Designing a minibinder against ZapA

A lone aspartate, the only acidic residue in the site, sits near one end of a largely hydrophobic stretch of helix on the cell division protein ZapA from a Bacteroidales bacterium. A 94-residue minibinder is modelled against this surface, which it meets mainly with its fourth and fifth helices.

Target sequence: MPAQTKHSITLKIGGKEYTLVATQESEHYMRVAAEKINAMLADYDSKYPDQTLADKLVFVALTNTISMLVAKKGLAQNTDEAAKLEKELKAYLNKIETNR

Starting binder: SYTAEEKGRIAQALVDDLKNKLDAAKTPEEKKAVYADVASKPEFRENVRIILEAAIDNGNGDPLIERAEQLFKADPGAFRKFRAVFFDEVAKLN

Every structure and effect described here is a computed prediction, not a measurement. Each mutant is built on the current lead, the best design so far, and compared with it.

1. The edit p.Phe82Met replaces a ring in the binder's fifth helix that rests on target Leu62. Does it improve or worsen predicted binding? It worsens it. No reliable bound arrangement emerges, so there are no new contacts to inspect. A flexible methionine may fill this space less well than a rigid ring.

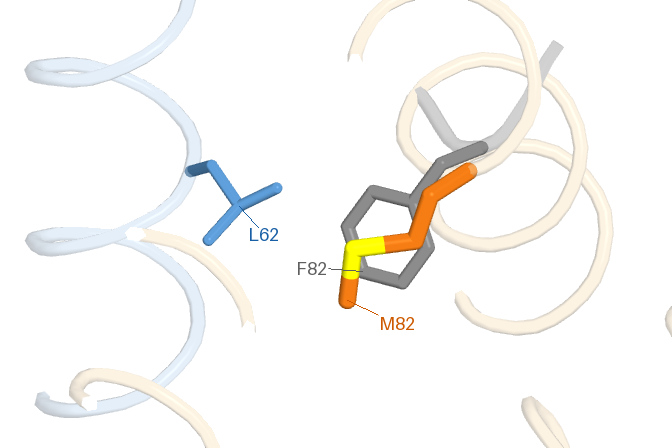
The edit p.Phe82Met beside target Leu62, with the old side chain in gray, the new one in orange and target residues in blue. These views use one predicted model apiece and draw its polar contacts as dashes; the text follows the consensus of the predictions, so the two can differ.

2. Suppose p.Leu64Ile reshapes the fourth-helix leucine that lies against target Ile66. Is the design expected to become a poorer binder? No, about as good as before. Isoleucine reaches the same target residue, suggesting that either hydrophobic shape serves. The current lead keeps its leucine.

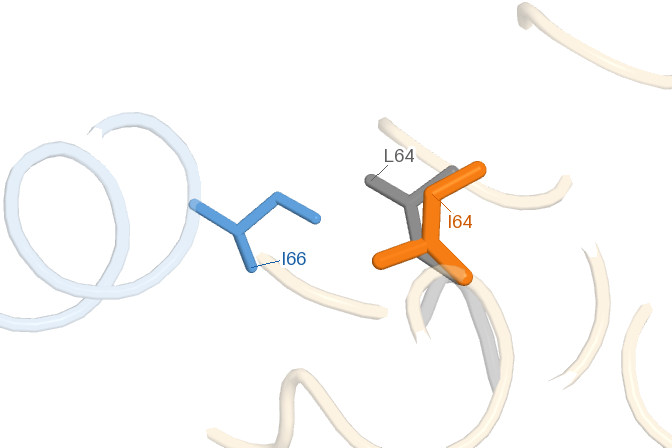
The edit p.Leu64Ile beside target Ile66.

3. This mutant pairs p.Ile56Tyr with p.Asn60Phe. The binder's third-helix isoleucine sits against target Leu69 and Lys73, while its loop asparagine grazes target Val70. Tighter or looser binding? Far looser, the prediction says. The binder cannot be placed with confidence. Two large rings may crowd this end of the interface, though neither can be blamed individually.

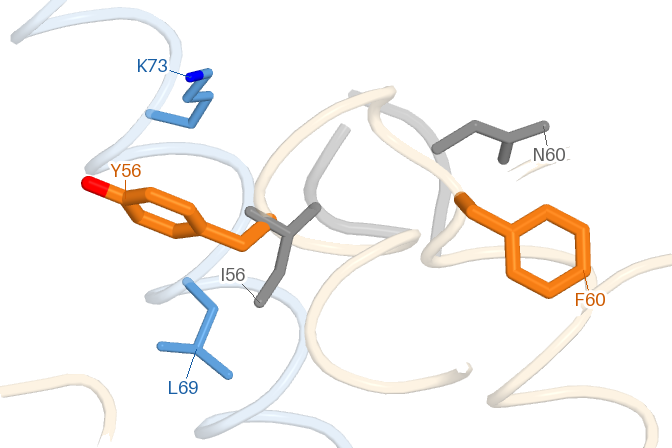
The edits p.Ile56Tyr and p.Asn60Phe, with target Leu69 and Lys73.

4. In the binder's fifth helix, p.Arg83Ala removes an arginine that forms a salt bridge with target Asp55 and leans on target Val58. Does the mutant gain or lose affinity? It gains a great deal of predicted affinity and becomes the current lead. Alanine only brushes target Val58 and Leu62, and binder Arg80 takes over the salt bridge. A small residue probably lets the helices settle together while a neighbor supplies the charge.

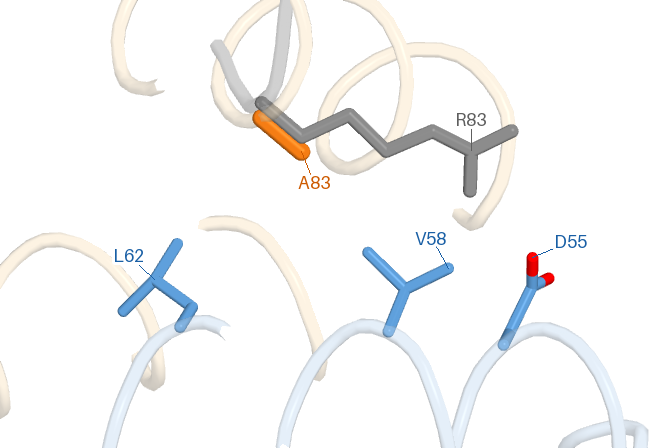
The edit p.Arg83Ala, with target Asp55, Val58 and Leu62.

5. Binder Phe72, in the fourth helix, nestles among target Tyr48, Gln51, Asp55, Lys56 and Phe59, with a backbone hydrogen bond to that glutamine. Does p.Phe72Met improve or worsen modelled binding? Neither; it looks neutral and is not kept. Methionine loses target Lys56 and the hydrogen bond but retains the rest. New contacts, binder Ile65 with target Phe59 and binder Phe79 with target Asp55, may compensate.

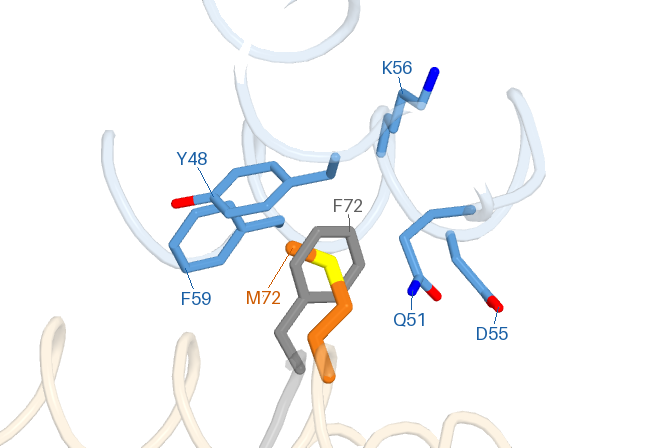
The edit p.Phe72Met among target Tyr48, Gln51, Asp55, Lys56 and Phe59.

6. Suppose p.Leu52Thr replaces a third-helix leucine that just reaches target Leu69. Would predicted binding be poorer? No, much the same, and the current lead stands. Threonine makes no lasting contact with the target, so the leucine's light touch probably contributes little.

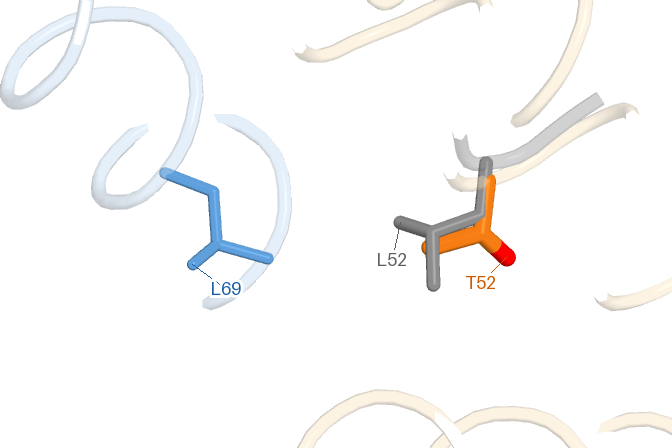
The edit p.Leu52Thr near target Leu69.

7. Here p.Ile51Met changes a third-helix residue with no consistent target contact, and p.Gly59Lys changes a loop glycine that skims target Val70. Is binding tighter or looser afterward? Tighter, as computed, and both edits join the current lead. The methionine still makes no stable contact, while the lysine lies along target Lys73 and Gln77 and hydrogen bonds to the latter. That extra reach could explain the gain, but neither edit is tested alone.

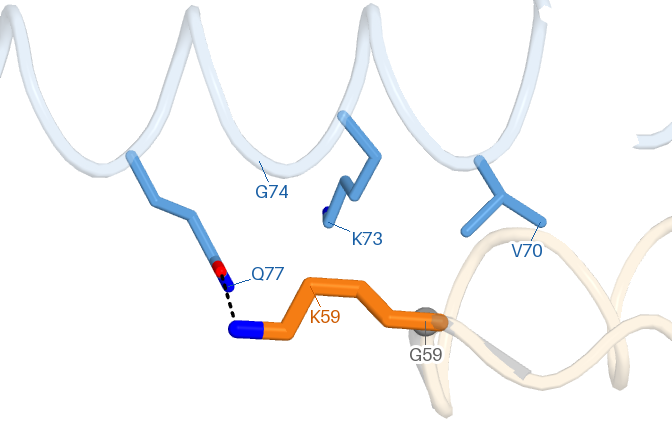
The edit p.Gly59Lys, with target Val70, Lys73, Gly74 and Gln77.

8. In the third helix, p.Ile56Ala trims the side chain resting on target Leu69 and Lys73, and p.Asp57Glu lengthens one that grazes the same lysine. Does this mutant gain or lose affinity? It loses predicted affinity. Alanine keeps target Lys73 but gives up Leu69, and glutamate finds no regular partner, although binder Phe79 picks up target Asp55. Lost hydrophobic contact is a plausible cause, with the glutamate's share unknown.

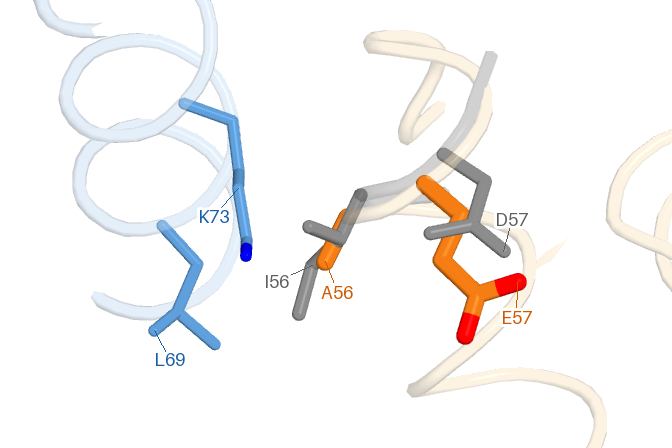
The edits p.Ile56Ala and p.Asp57Glu, with target Leu69 and Lys73.

9. The edit p.Phe72Leu returns to the ring surrounded by target Tyr48, Gln51, Asp55, Lys56 and Phe59. Does it help or hurt predicted binding? Neither, so phenylalanine stays. Leucine holds target Tyr48, Gln51 and Phe59, along with the backbone hydrogen bond, while several contacts shift elsewhere. Taken with the methionine result, this suggests that a sizeable hydrophobic side chain suffices, aromatic or not.

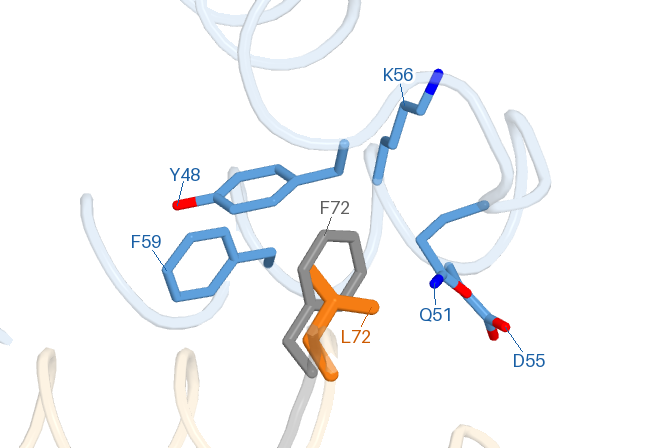
The edit p.Phe72Leu among target Tyr48, Gln51, Asp55, Lys56 and Phe59.

10. In the current lead, fifth-helix Phe87 covers target Ala61 and Leu62. With p.Phe87Leu present, would this be a poorer binder? Yes, it is predicted to be. Leucine makes no sustained target contact. Binder Ala68 also loses target Leu62 and binder Val90 loses target Thr65, though binder Phe79 gains target Leu62. Leucine seems too short to span the gap that the ring fills.

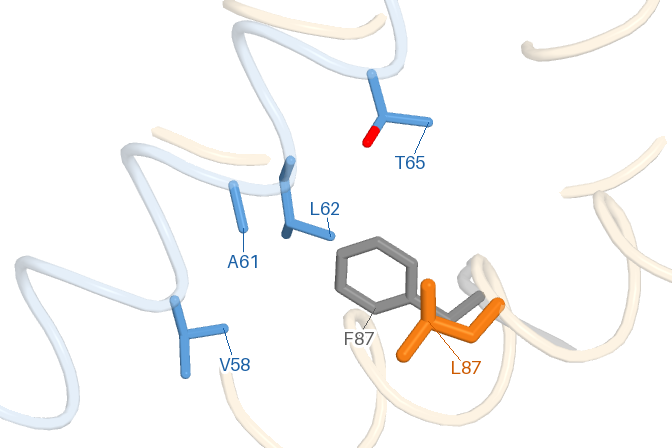
The edit p.Phe87Leu, with target Val58, Ala61, Leu62 and Thr65.

11. This mutant combines p.Ala68Leu, at a fourth-helix alanine tucked against target Phe59 and Leu62, with p.Leu93Gln, at a loop leucine on target Leu69. Tighter or looser? Modelled binding is looser. The new leucine only skims target Phe59, Leu62 and Ile66, and the glutamine has no steady partner. Target Leu62 trades binder Phe82 for Phe79 and Ala83, and binder Lys59 slips off target Lys73. Added bulk may wedge the helices apart, but either edit could contribute.

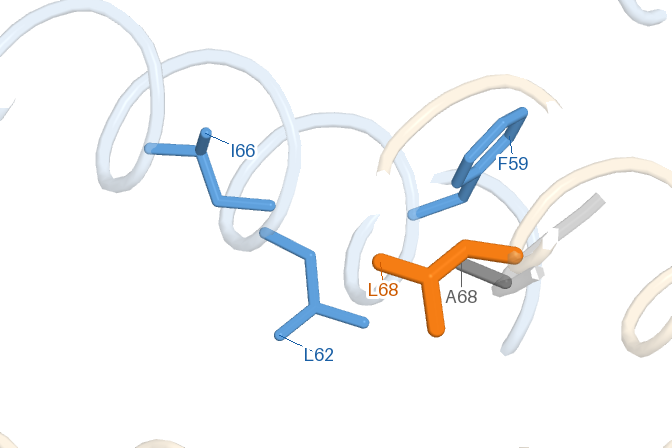
The edit p.Ala68Leu, with target Phe59, Leu62 and Ile66.

12. In the fifth helix, p.Phe79Gln replaces a ring lying on target Val58 and Phe59, while p.Ala83Thr enlarges the alanine that brushes target Val58 and Leu62. Is affinity gained or lost? A great deal is lost in the prediction. Glutamine hydrogen bonds to target Asp55 and threonine presses on target Val58, but binder Arg80 loses its salt bridge and binder Ala68 leaves target Leu62. Reduced hydrophobic cover and crowding may both play a part.

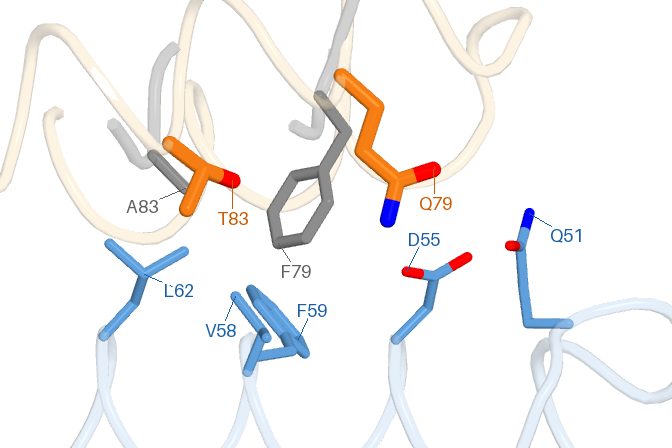
The edits p.Phe79Gln and p.Ala83Thr, with target Gln51, Asp55, Val58, Phe59 and Leu62.

13. Suppose p.Leu93Thr replaces the leucine near the binder's tail that touches target Leu69. Would the design be expected to bind more poorly? No, about as well as before, and the current lead is unchanged. Threonine drops that contact, while binder Phe87 gains one with target Thr65. The leucine looks dispensable, which hints, without proving it, that p.Ala68Leu is the costlier edit in mutant 11.

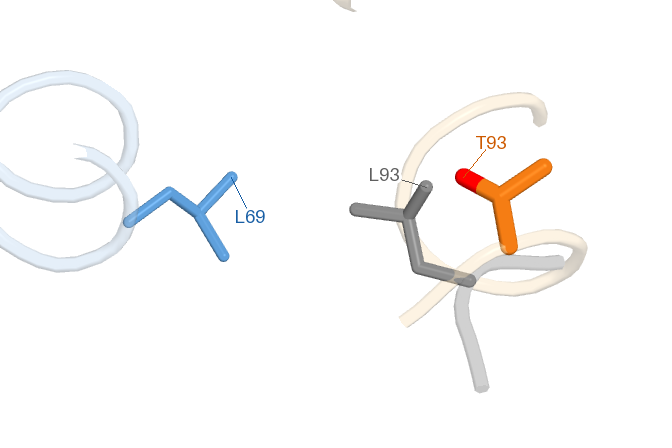
The edit p.Leu93Thr near target Leu69.

14. The edit p.Asp57Gln removes the charge from a third-helix residue in glancing contact with target Lys73. Tighter or looser predicted binding? Neither, really, and the edit is not carried forward. Glutamine makes no persistent target contact. This apparent tolerance points toward p.Ile56Ala as the problem in mutant 8, although glutamine is an imperfect stand-in for glutamate.

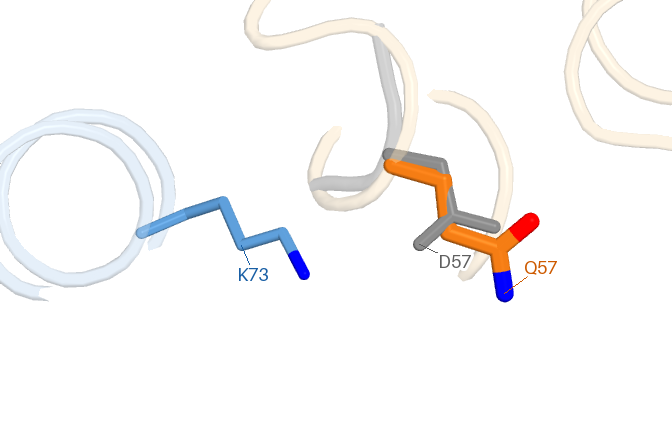
The edit p.Asp57Gln near target Lys73.

15. With p.Phe72Lys, a charged side chain replaces the ring amid target Tyr48, Gln51, Asp55, Lys56 and Phe59. Does the mutant gain or lose affinity? It loses computed affinity. Lysine still meets target Tyr48, Gln51 and Phe59, and hydrogen bonds to target Gln51 and the backbone of Asp55. However, binder Glu69 loses both its hydrogen bond and its packing with target Tyr48. The new bonds probably cannot repay that loss and the cost of partly burying a charge.

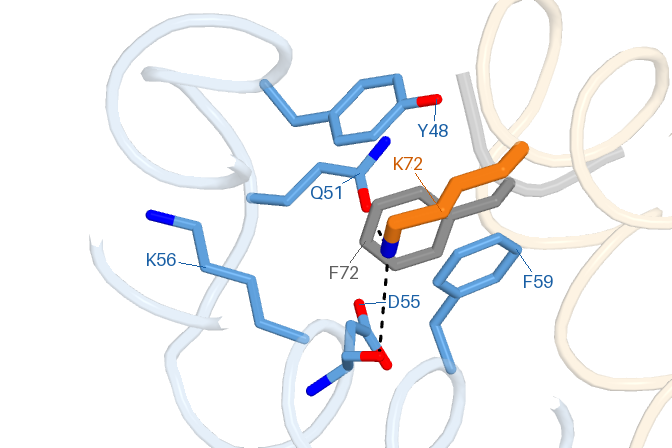
The edit p.Phe72Lys among target Tyr48, Gln51, Asp55, Lys56 and Phe59.

16. The edit p.Ala83Leu puts a larger hydrophobic group where alanine lightly touches target Val58 and Leu62. Does it improve or worsen predicted binding? It worsens it greatly. The complex has no trustworthy arrangement to examine. Since arginine and leucine both fare far worse than alanine, as does the threonine-containing pair, size is the likely issue.

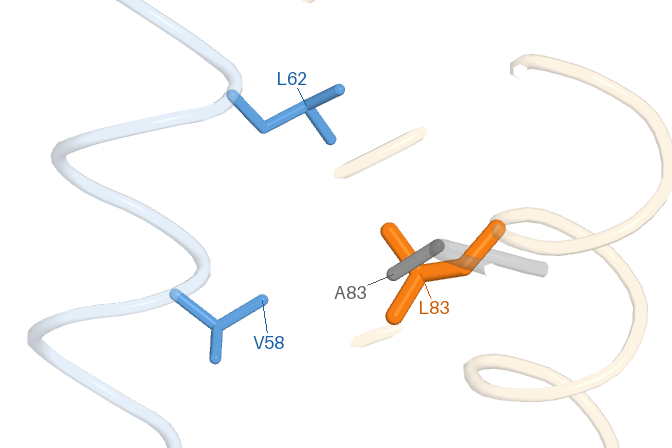
The edit p.Ala83Leu, with target Val58 and Leu62.

17. Suppose p.Phe79Ile replaces the fifth-helix ring on target Val58 and Phe59, and p.Arg80Asn replaces the arginine paired with target Asp55. Would this be a poorer binder? Yes, according to the prediction. Isoleucine meets target Asp55, Val58 and Leu62 but misses Phe59, and asparagine offers a hydrogen bond in place of the salt bridge. Contacts around target Leu62 and Thr65 also shuffle. The missing ring, the missing charge or both could be responsible.

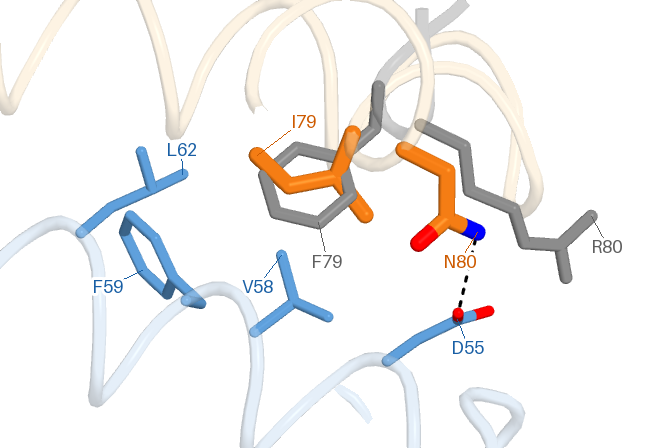
The edits p.Phe79Ile and p.Arg80Asn, with target Asp55, Val58, Phe59 and Leu62.

The best design overall is mutant 7, which carries p.Ile51Met, p.Gly59Lys and p.Arg83Ala. It is predicted to bind far better than the starting design, and its interface is modelled with confidence.

Final binder: SYTAEEKGRIAQALVDDLKNKLDAAKTPEEKKAVYADVASKPEFRENVRIMLEAAIDNKNGDPLIERAEQLFKADPGAFRKFAAVFFDEVAKLN

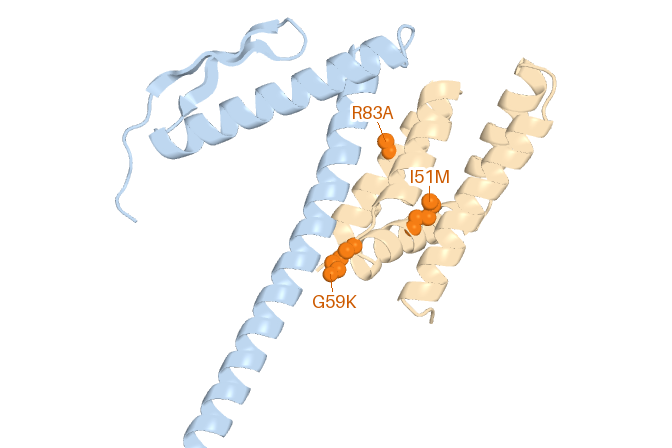
The whole final complex, with the target in pale blue, the binder in pale orange and side chains that differ from the start as orange spheres.

So what does ZapA want from a binder? The predictions favor hydrophobic cover along target Val58, Phe59, Leu62, Ile66 and Leu69. On the binder, that means phenylalanine at 82 and 87, and probably phenylalanine at 79 and isoleucine at 56, though those two are changed only in paired edits. Position 64 accepts leucine or isoleucine, and position 72 accepts phenylalanine, methionine or leucine. Binder Ile65, Phe86 and Val90 also line the interface but are untested.

Among these larger side chains, the predictions strongly favor a small alanine at binder position 83 and, less certainly, at 68. Polar contacts sit at the edges of the favored design: binder Arg80 with target Asp55, binder Glu69 with target Tyr48, and binder Lys59 with target Gln77. Binder positions 52, 57 and 93 each tolerate an uncharged polar replacement. The predicted pitfalls are bulk at 83, lysine at 72, large rings at 56 and 60 together, and giving up the rings that cover target Leu62.